A minibinder against a HEAT repeat protein

A tryptophan lies amid the largely polar, charged side chains of this site on a HEAT repeat domain-containing protein from Coriobacteriales. A minibinder of 66 residues meets the site with two helices. All structures and binding effects described here are computed, and would need experiments to confirm them.

Target sequence: MADTDSSQVAGLVEELSGSSRRRRQEVAHKIALAAKSSPEAVAPHAAALIDALFRPEAQTRWEVLDALSSIAGYNPNLVADAFEGAEASLFDDGSATVRLAAFVFLCKLGSSSEERSDEVWPLLDEAIQCYHGDAEYRDMLAALLGLAQGGASAATKEALAARVRFDAESGSGYMKSFSAEILQAIG

Starting binder: VPFRTEEDKEYVMFRAEEFLAEIEAKKKEILATDDLKKSVELLEQIGSVLMILKEVLEEEAEYAAE

Predicted starting complex, target first:
Amino acid sequence: MADTDSSQVAGLVEELSGSSRRRRQEVAHKIALAAKSSPEAVAPHAAALIDALFRPEAQTRWEVLDALSSIAGYNPNLVADAFEGAEASLFDDGSATVRLAAFVFLCKLGSSSEERSDEVWPLLDEAIQCYHGDAEYRDMLAALLGLAQGGASAATKEALAARVRFDAESGSGYMKSFSAEILQAIG
Amino acid sequence: VPFRTEEDKEYVMFRAEEFLAEIEAKKKEILATDDLKKSVELLEQIGSVLMILKEVLEEEAEYAAE
């Protein structure tokens, strides 16, 4: 769905508030794909996406978080208001995919400025501790590399380095290699 | 457990085909690149698409049980 037309995106976004669960899931997936290829076409709809973070079905919520993450990479100011919904999603009991999507979003938001990094870090730090070694942890480390490479504060980067240092020095497999890469990026 | 209706079965197949088309697109990207690192990234993305499809179908099954 490269180069998605903005009028097509508006139609998809309207269905996010519709009554059909299956249709919401379908359009959320298409919106996430469109945001990945053309975040500028989806970005005008950030408020509607933020509202959809409260839909009952997990797929709609994780797809919307993915779309918001793509928009955060394009223009984080447009999606900063998603923080509260992402915080709620970070510890979702029912879906590891929702939890991971929230983690990725918060990492992208935190990489955009020192102030935002300081706001998100306590939540990220708790999630790291809660989900260390779970199936999603590899992807969490990939998101943390992005935080390490961006505009996070020195305090946040130092705390991140401290959190992953044991795995980088004493771990194995992906945990060692991704943790070491994070330390290298912090430098 | 069998599908409750033919419509539910058709819906599941429709969703599966949608995600399989995404995988096919990534396969084409693998065939087009000369970069091994890029190919590994695309294979990892294919794995992620499969895991997402699994969760989509699991959530659908939860709603079918209601």

The tryptophan, target W62, meets I52, E55 and V56 of the binder's second helix, while the first helix faces target R22, E26 and H29. Each step mutates the running best, initially the starting binder.

Step 1. Y11F removes the hydroxyl from a first-helix tyrosine that rests against target R22 and E26 and hydrogen-bonds to E26. The variant is predicted to be much the stronger binder, and becomes the running best. F11 lies against target Q25 and E26, while binder R15 trades its bond to target Q59 for contact with H29 and a salt bridge to E63. Binder E60 loses its bridge to target R22. The gain may reflect this rearrangement more than any fault of the hydroxyl itself.

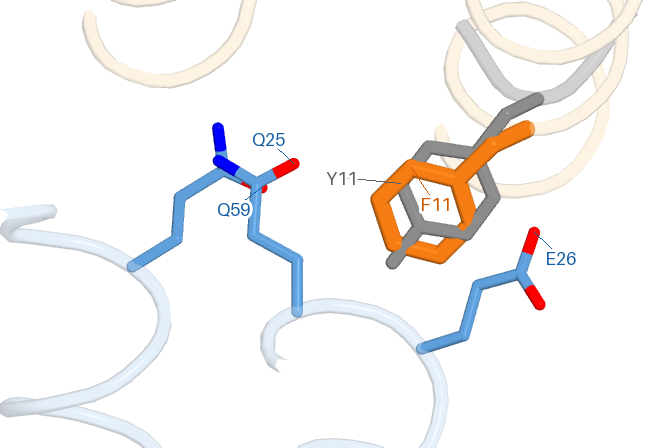
Y11F beside target Q25, E26 and Q59, with the old binder laid onto the new pose, the old side chain gray, the new one orange and target residues blue. Throughout, dashed lines are the polar contacts of just the one model drawn; the description keeps to bonds found in a majority of the models.

Step 2. E66Q neutralizes the binder's last side chain, which has no lasting contact with the target. The computation predicts essentially unchanged binding, and the mutation is dropped. Q66 is equally unengaged, which probably explains the indifference.

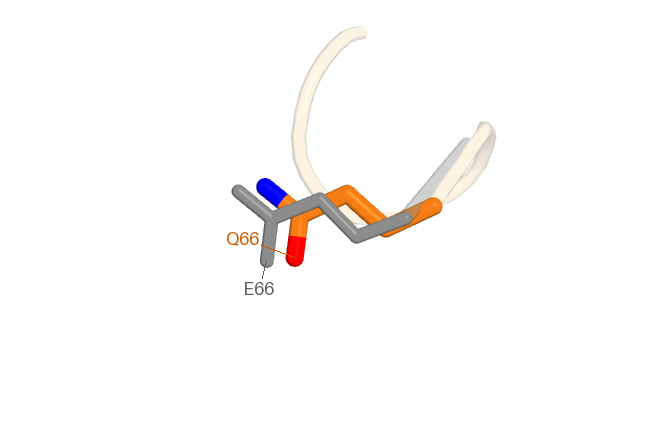
E66Q, with no target residue near enough to draw.

Step 3. F11W+I52K enlarges the ring beside target Q25 and E26 and replaces an isoleucine lying against target W62 and T97. The modelled complex is tighter than that of the running best, and both mutations are kept. W11 additionally reaches target H29 and hydrogen-bonds to Q59. K52 retains the isoleucine's partners, plausibly through the hydrocarbon part of its chain. The indole's wider reach could explain the gain, but neither mutation is tested alone.

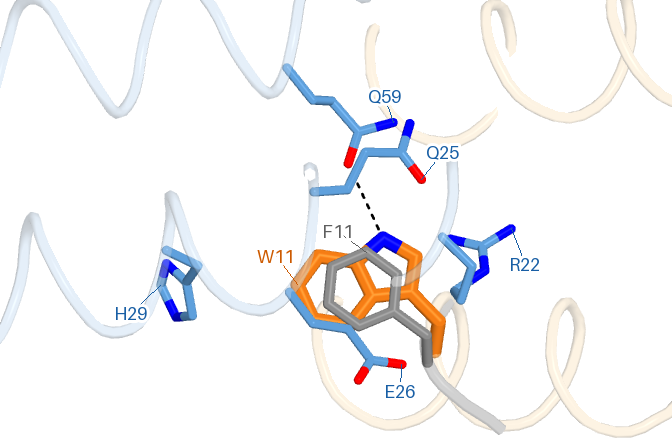
F11W among target R22, Q25, E26, H29 and Q59.

Step 4. M51F+K52S+E60Q+Y63D alters the second helix, where M51 grazes target A135, K52 covers W62 and T97, E60 pairs with R21, and Y63 leans on that same arginine. This variant is expected to bind far less tightly than the running best, and is discarded. F51 settles against target A96 and A135, and D63 forms a salt bridge with R21, but S52 hardly reaches its partners and Q60 disengages. Binder D8 also loses its bridge to target R21. These losses probably outweigh the new contacts, though their shares cannot be separated.

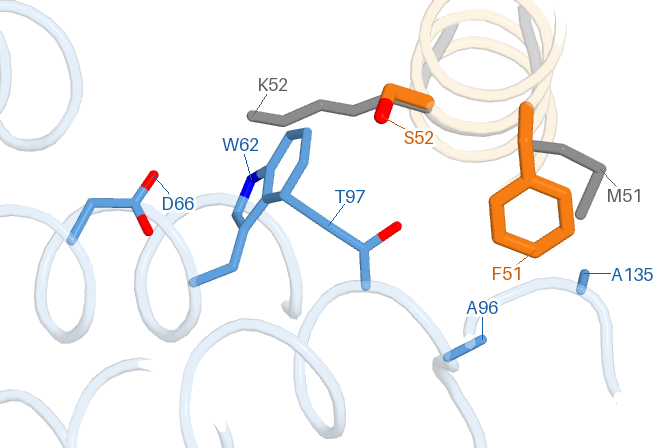
K52S and M51F with target W62, D66, A96, T97 and A135.

Step 5. R15M+E60S removes an arginine that hydrogen-bonds to target H29 and pairs with E63, and a glutamate that pairs with target R21. Predicted binding goes down, so the running best stands. M15 still touches H29 but has none of the arginine's polar bonds, and S60 finds no regular partner. Lost charge pairing, at either position or both, is the likely cause.

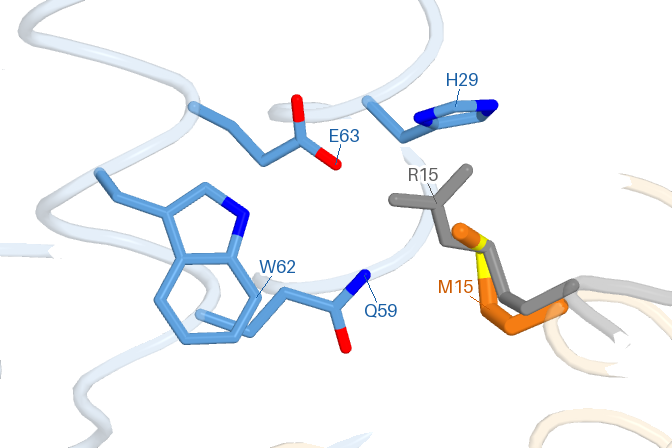
R15M near target H29, Q59, W62 and E63.

Step 6. In E7Y+K37R+E59M+Y63T, the first two residues replaced only brush target R22 and S177, respectively. Binder E59 lies against target E57 and A58 and hydrogen-bonds to the backbone of A58 and Q59, while Y63 rests on R21. All told, the variant is predicted to bind far more weakly, and is set aside. The binder shifts, M59 exchanges the glutamate's contacts for target R21, and T63 scarcely reaches that arginine. Losing the acid at 59 or the ring at 63 may cost more than R37 recovers through a new salt bridge with target E181.

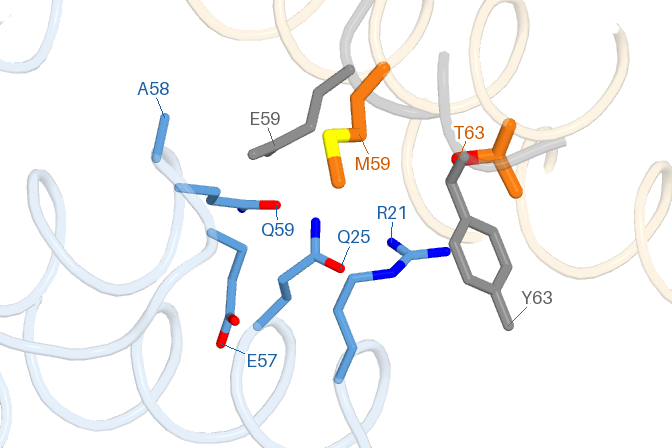
E59M and Y63T beside target R21, Q25, E57, A58 and Q59.

Step 7. K26L+L43A changes a residue in each binder helix, neither in sustained contact with the target. The variant is computed to be neither appreciably stronger nor weaker, and is not kept. The new side chains also stay clear of the target. Binder W11 loses its hydrogen bond to target Q59, which suggests that this bond contributes little.

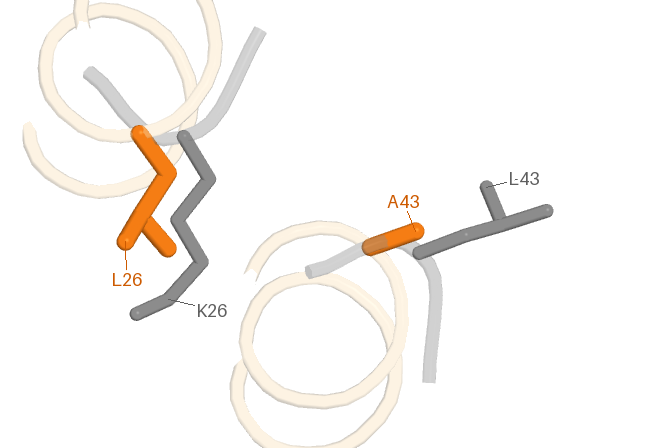
K26L+L43A, with no target residue within drawing range.

Step 8. R15Q+E44V+E55H+Y63L replaces the binder's partners for target H29 and E63 (R15), R138 (E44) and R21 (Y63). It also replaces E55, which lies against target W62 and hydrogen-bonds to S95, T97 and the backbone of A96 and T97. The calculation predicts weakened binding, and the running best stays. The binder sits differently: Q15 bonds to target Q59 instead, V44 loses contact, and L63 remains against R21. H55 keeps W62 and a bond to T97 but gives up S95 and the backbone. The thinner polar network is a plausible cause, with no single mutation identifiable as responsible.

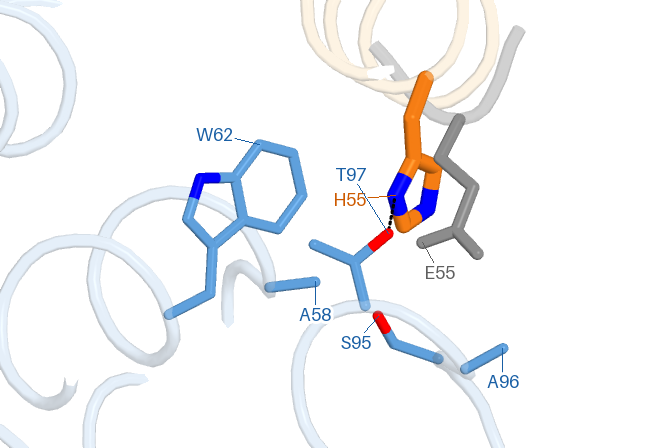
E55H with target A58, W62, S95, A96 and T97.

Step 9. F14Y adds a hydroxyl to a first-helix ring that only skims target H29. The modelled complex is about as tight as that of the running best, which is retained. Y14 makes the same marginal contact, so the hydroxyl apparently finds nothing useful here.

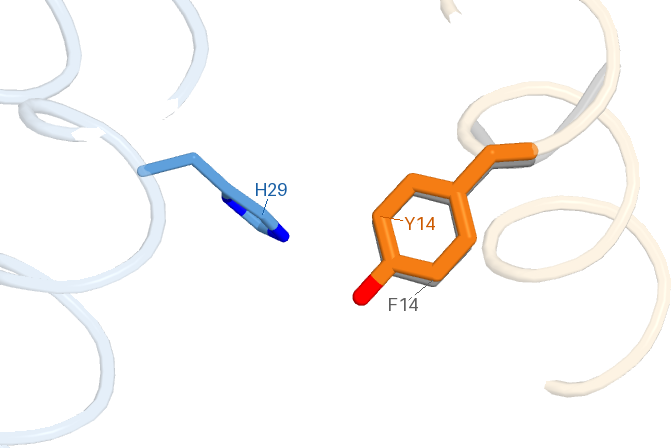
F14Y next to target H29.

Step 10. D8T+E60A removes an acid from each binder helix, both salt-bridged to target R21. This variant is expected to bind less tightly than the running best, and is dropped. T8 merely grazes target R22, and A60 has no stable contact. Binder E66 picks up R21, but a flexible terminal residue is probably a poor substitute for acids held in place by helices.

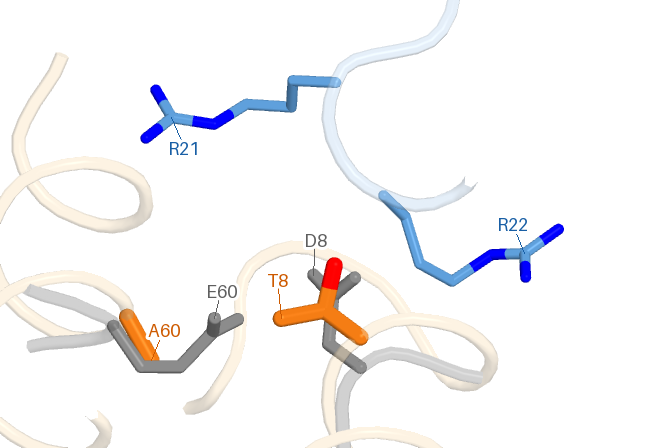
D8T+E60A beside target R21 and R22.

Step 11. E59D shortens the glutamate that hydrogen-bonds to the backbone of target A58 and Q59. Predicted binding more or less stays put, and E59 is retained. D59 loses those bonds and only brushes target R21 and A58, so the contacts do not explain the tolerance. Perhaps negative charge near the arginine and the positive end of a target helix matters more than exact bonding.

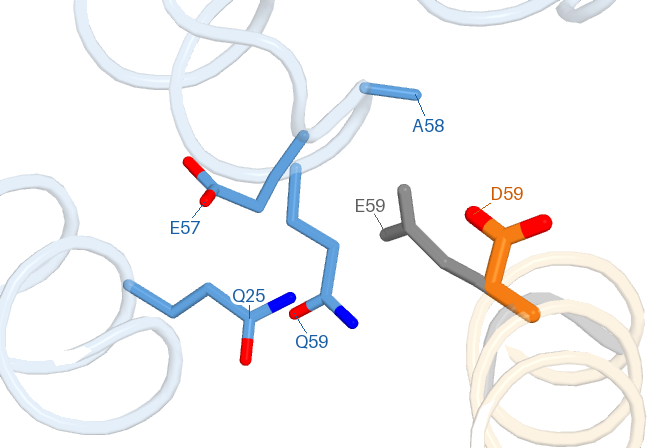
E59D near target Q25, E57, A58 and Q59.

Step 12. E55V+E59H replaces both glutamates that bond to target backbone, E55 at A96 and T97, and E59 at A58 and Q59. Overall, the variant is predicted to bind much more weakly, and is discarded. V55 touches target W62 and T97, but its side chain cannot hydrogen-bond, and H59 turns to the backbone of target G94. The first turn of a helix exposes amide NH groups that suit a carboxylate, and depriving both target helices of that partner probably explains the large loss.

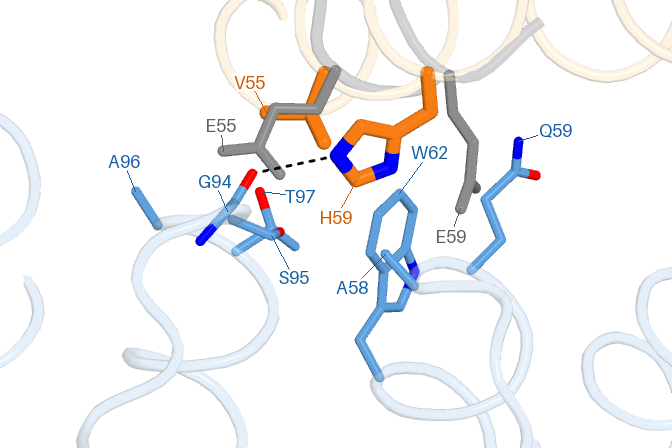
E55V+E59H with target A58, Q59, W62, G94, S95, A96 and T97.

Step 13. R4A+W11Y+F14Y+E41D changes a loop arginine with no regular target contact, and the tryptophan that spans target Q25, E26 and H29 and bonds to Q59. F14 and E41 lightly touch target H29 and R138, respectively. The variant is predicted to be the stronger binder, and all four mutations are carried forward. A4 stays free, Y11 lies against target Q25 and E26 and bonds to the Q25 backbone, and Y14 now rests on H29. D41 takes over the salt bridge to target R138 from binder E44, while binder Q45 meets R138 and M51 meets target A96 and A135. Since F14Y alone made little difference, the gain presumably needs other members of the set; a smaller ring at 11 may, for instance, let Y14 approach H29.

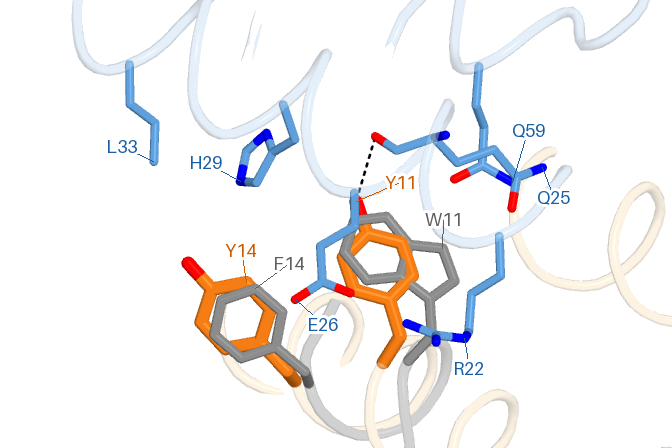
W11Y and F14Y among target R22, Q25, E26, H29, L33 and Q59.

Step 14. Y63E puts an acid in place of the ring lying against target R21 and E57. The computation predicts weaker binding, and Y63 stays. E63 of the binder forms a salt bridge with R21 but loses contact with E57. A broad, neutral ring probably suits these oppositely charged target residues better than a carboxylate, which attracts one and repels the other.

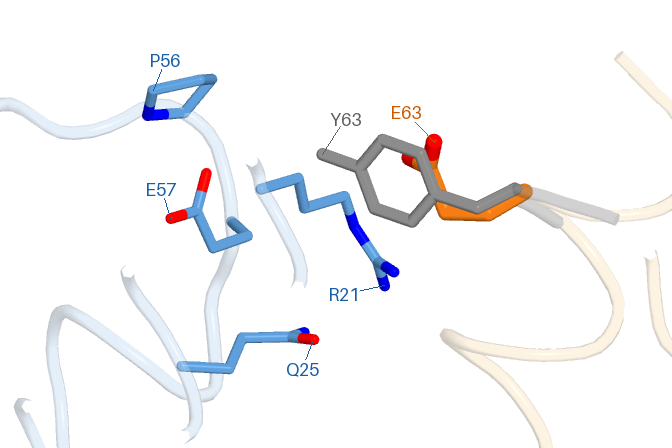
Y63E beside target R21, Q25, P56 and E57.

Step 15. E55Q substitutes an amide for the carboxylate that sits by target W62 and bonds to S95, A96 and T97. The modelled complex is less tight than that of the running best, so E55 remains. Q55 preserves much of the network but loses the bond to the A96 backbone, and binder M51 also parts from A96. Because the shape hardly changes, the result suggests that this helix end prefers a charged acceptor.

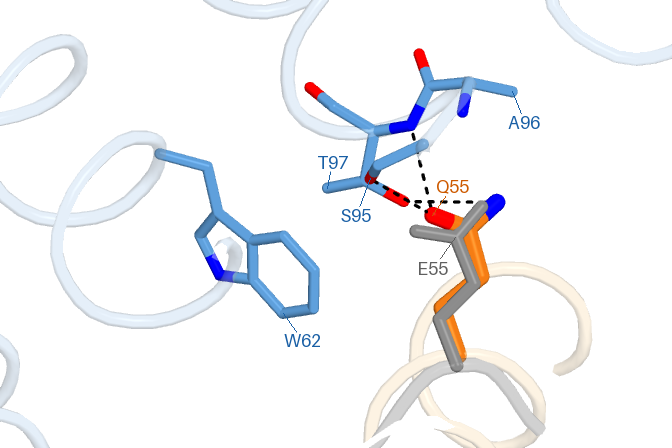
E55Q with target W62, S95, A96 and T97.

The best design overall comes from step 13 and is predicted to bind far more strongly than the start, with a confidently modelled interface. Its net change is R4A+F14Y+E41D+I52K, position 11 having returned to tyrosine.

Final binder: VPFATEEDKEYVMYRAEEFLAEIEAKKKEILATDDLKKSVDLLEQIGSVLMKLKEVLEEEAEYAAE

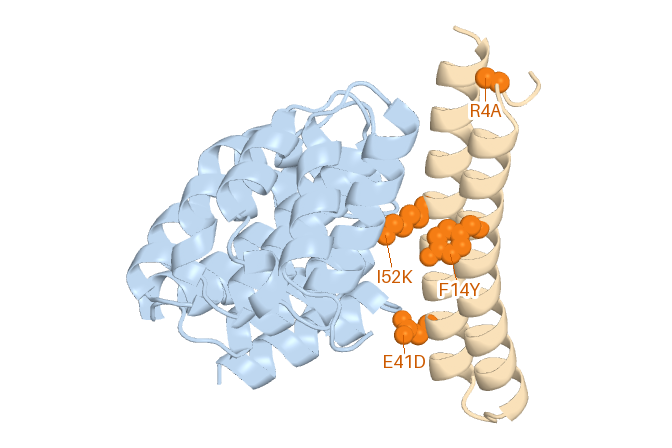
The final complex, with the target pale blue, the binder pale orange and side chains that differ from the start as orange spheres.

The predictions favor binder acids where target helices begin: glutamate at 55, facing A96 and T97, and glutamate or aspartate at 59, near A58. They also favor acids at 8 and 60 for target R21 and arginine at 15 for target H29 and E63, though that evidence comes from combined mutations. In the best design, K52 and V56 cover target W62, and D41 pairs with target R138.

Aromatic rings supply much of the remaining contact: one at binder position 11 against target Q25 and E26, its best identity apparently depending on its neighbors, with tyrosines at 14 for target H29 and at 63 for target R21 and E57. The predictions argue against neutralizing the anchoring acids, placing an acid at 63 and, less certainly, shortening residue 52. They show little to gain from changing only positions that do not reach the target.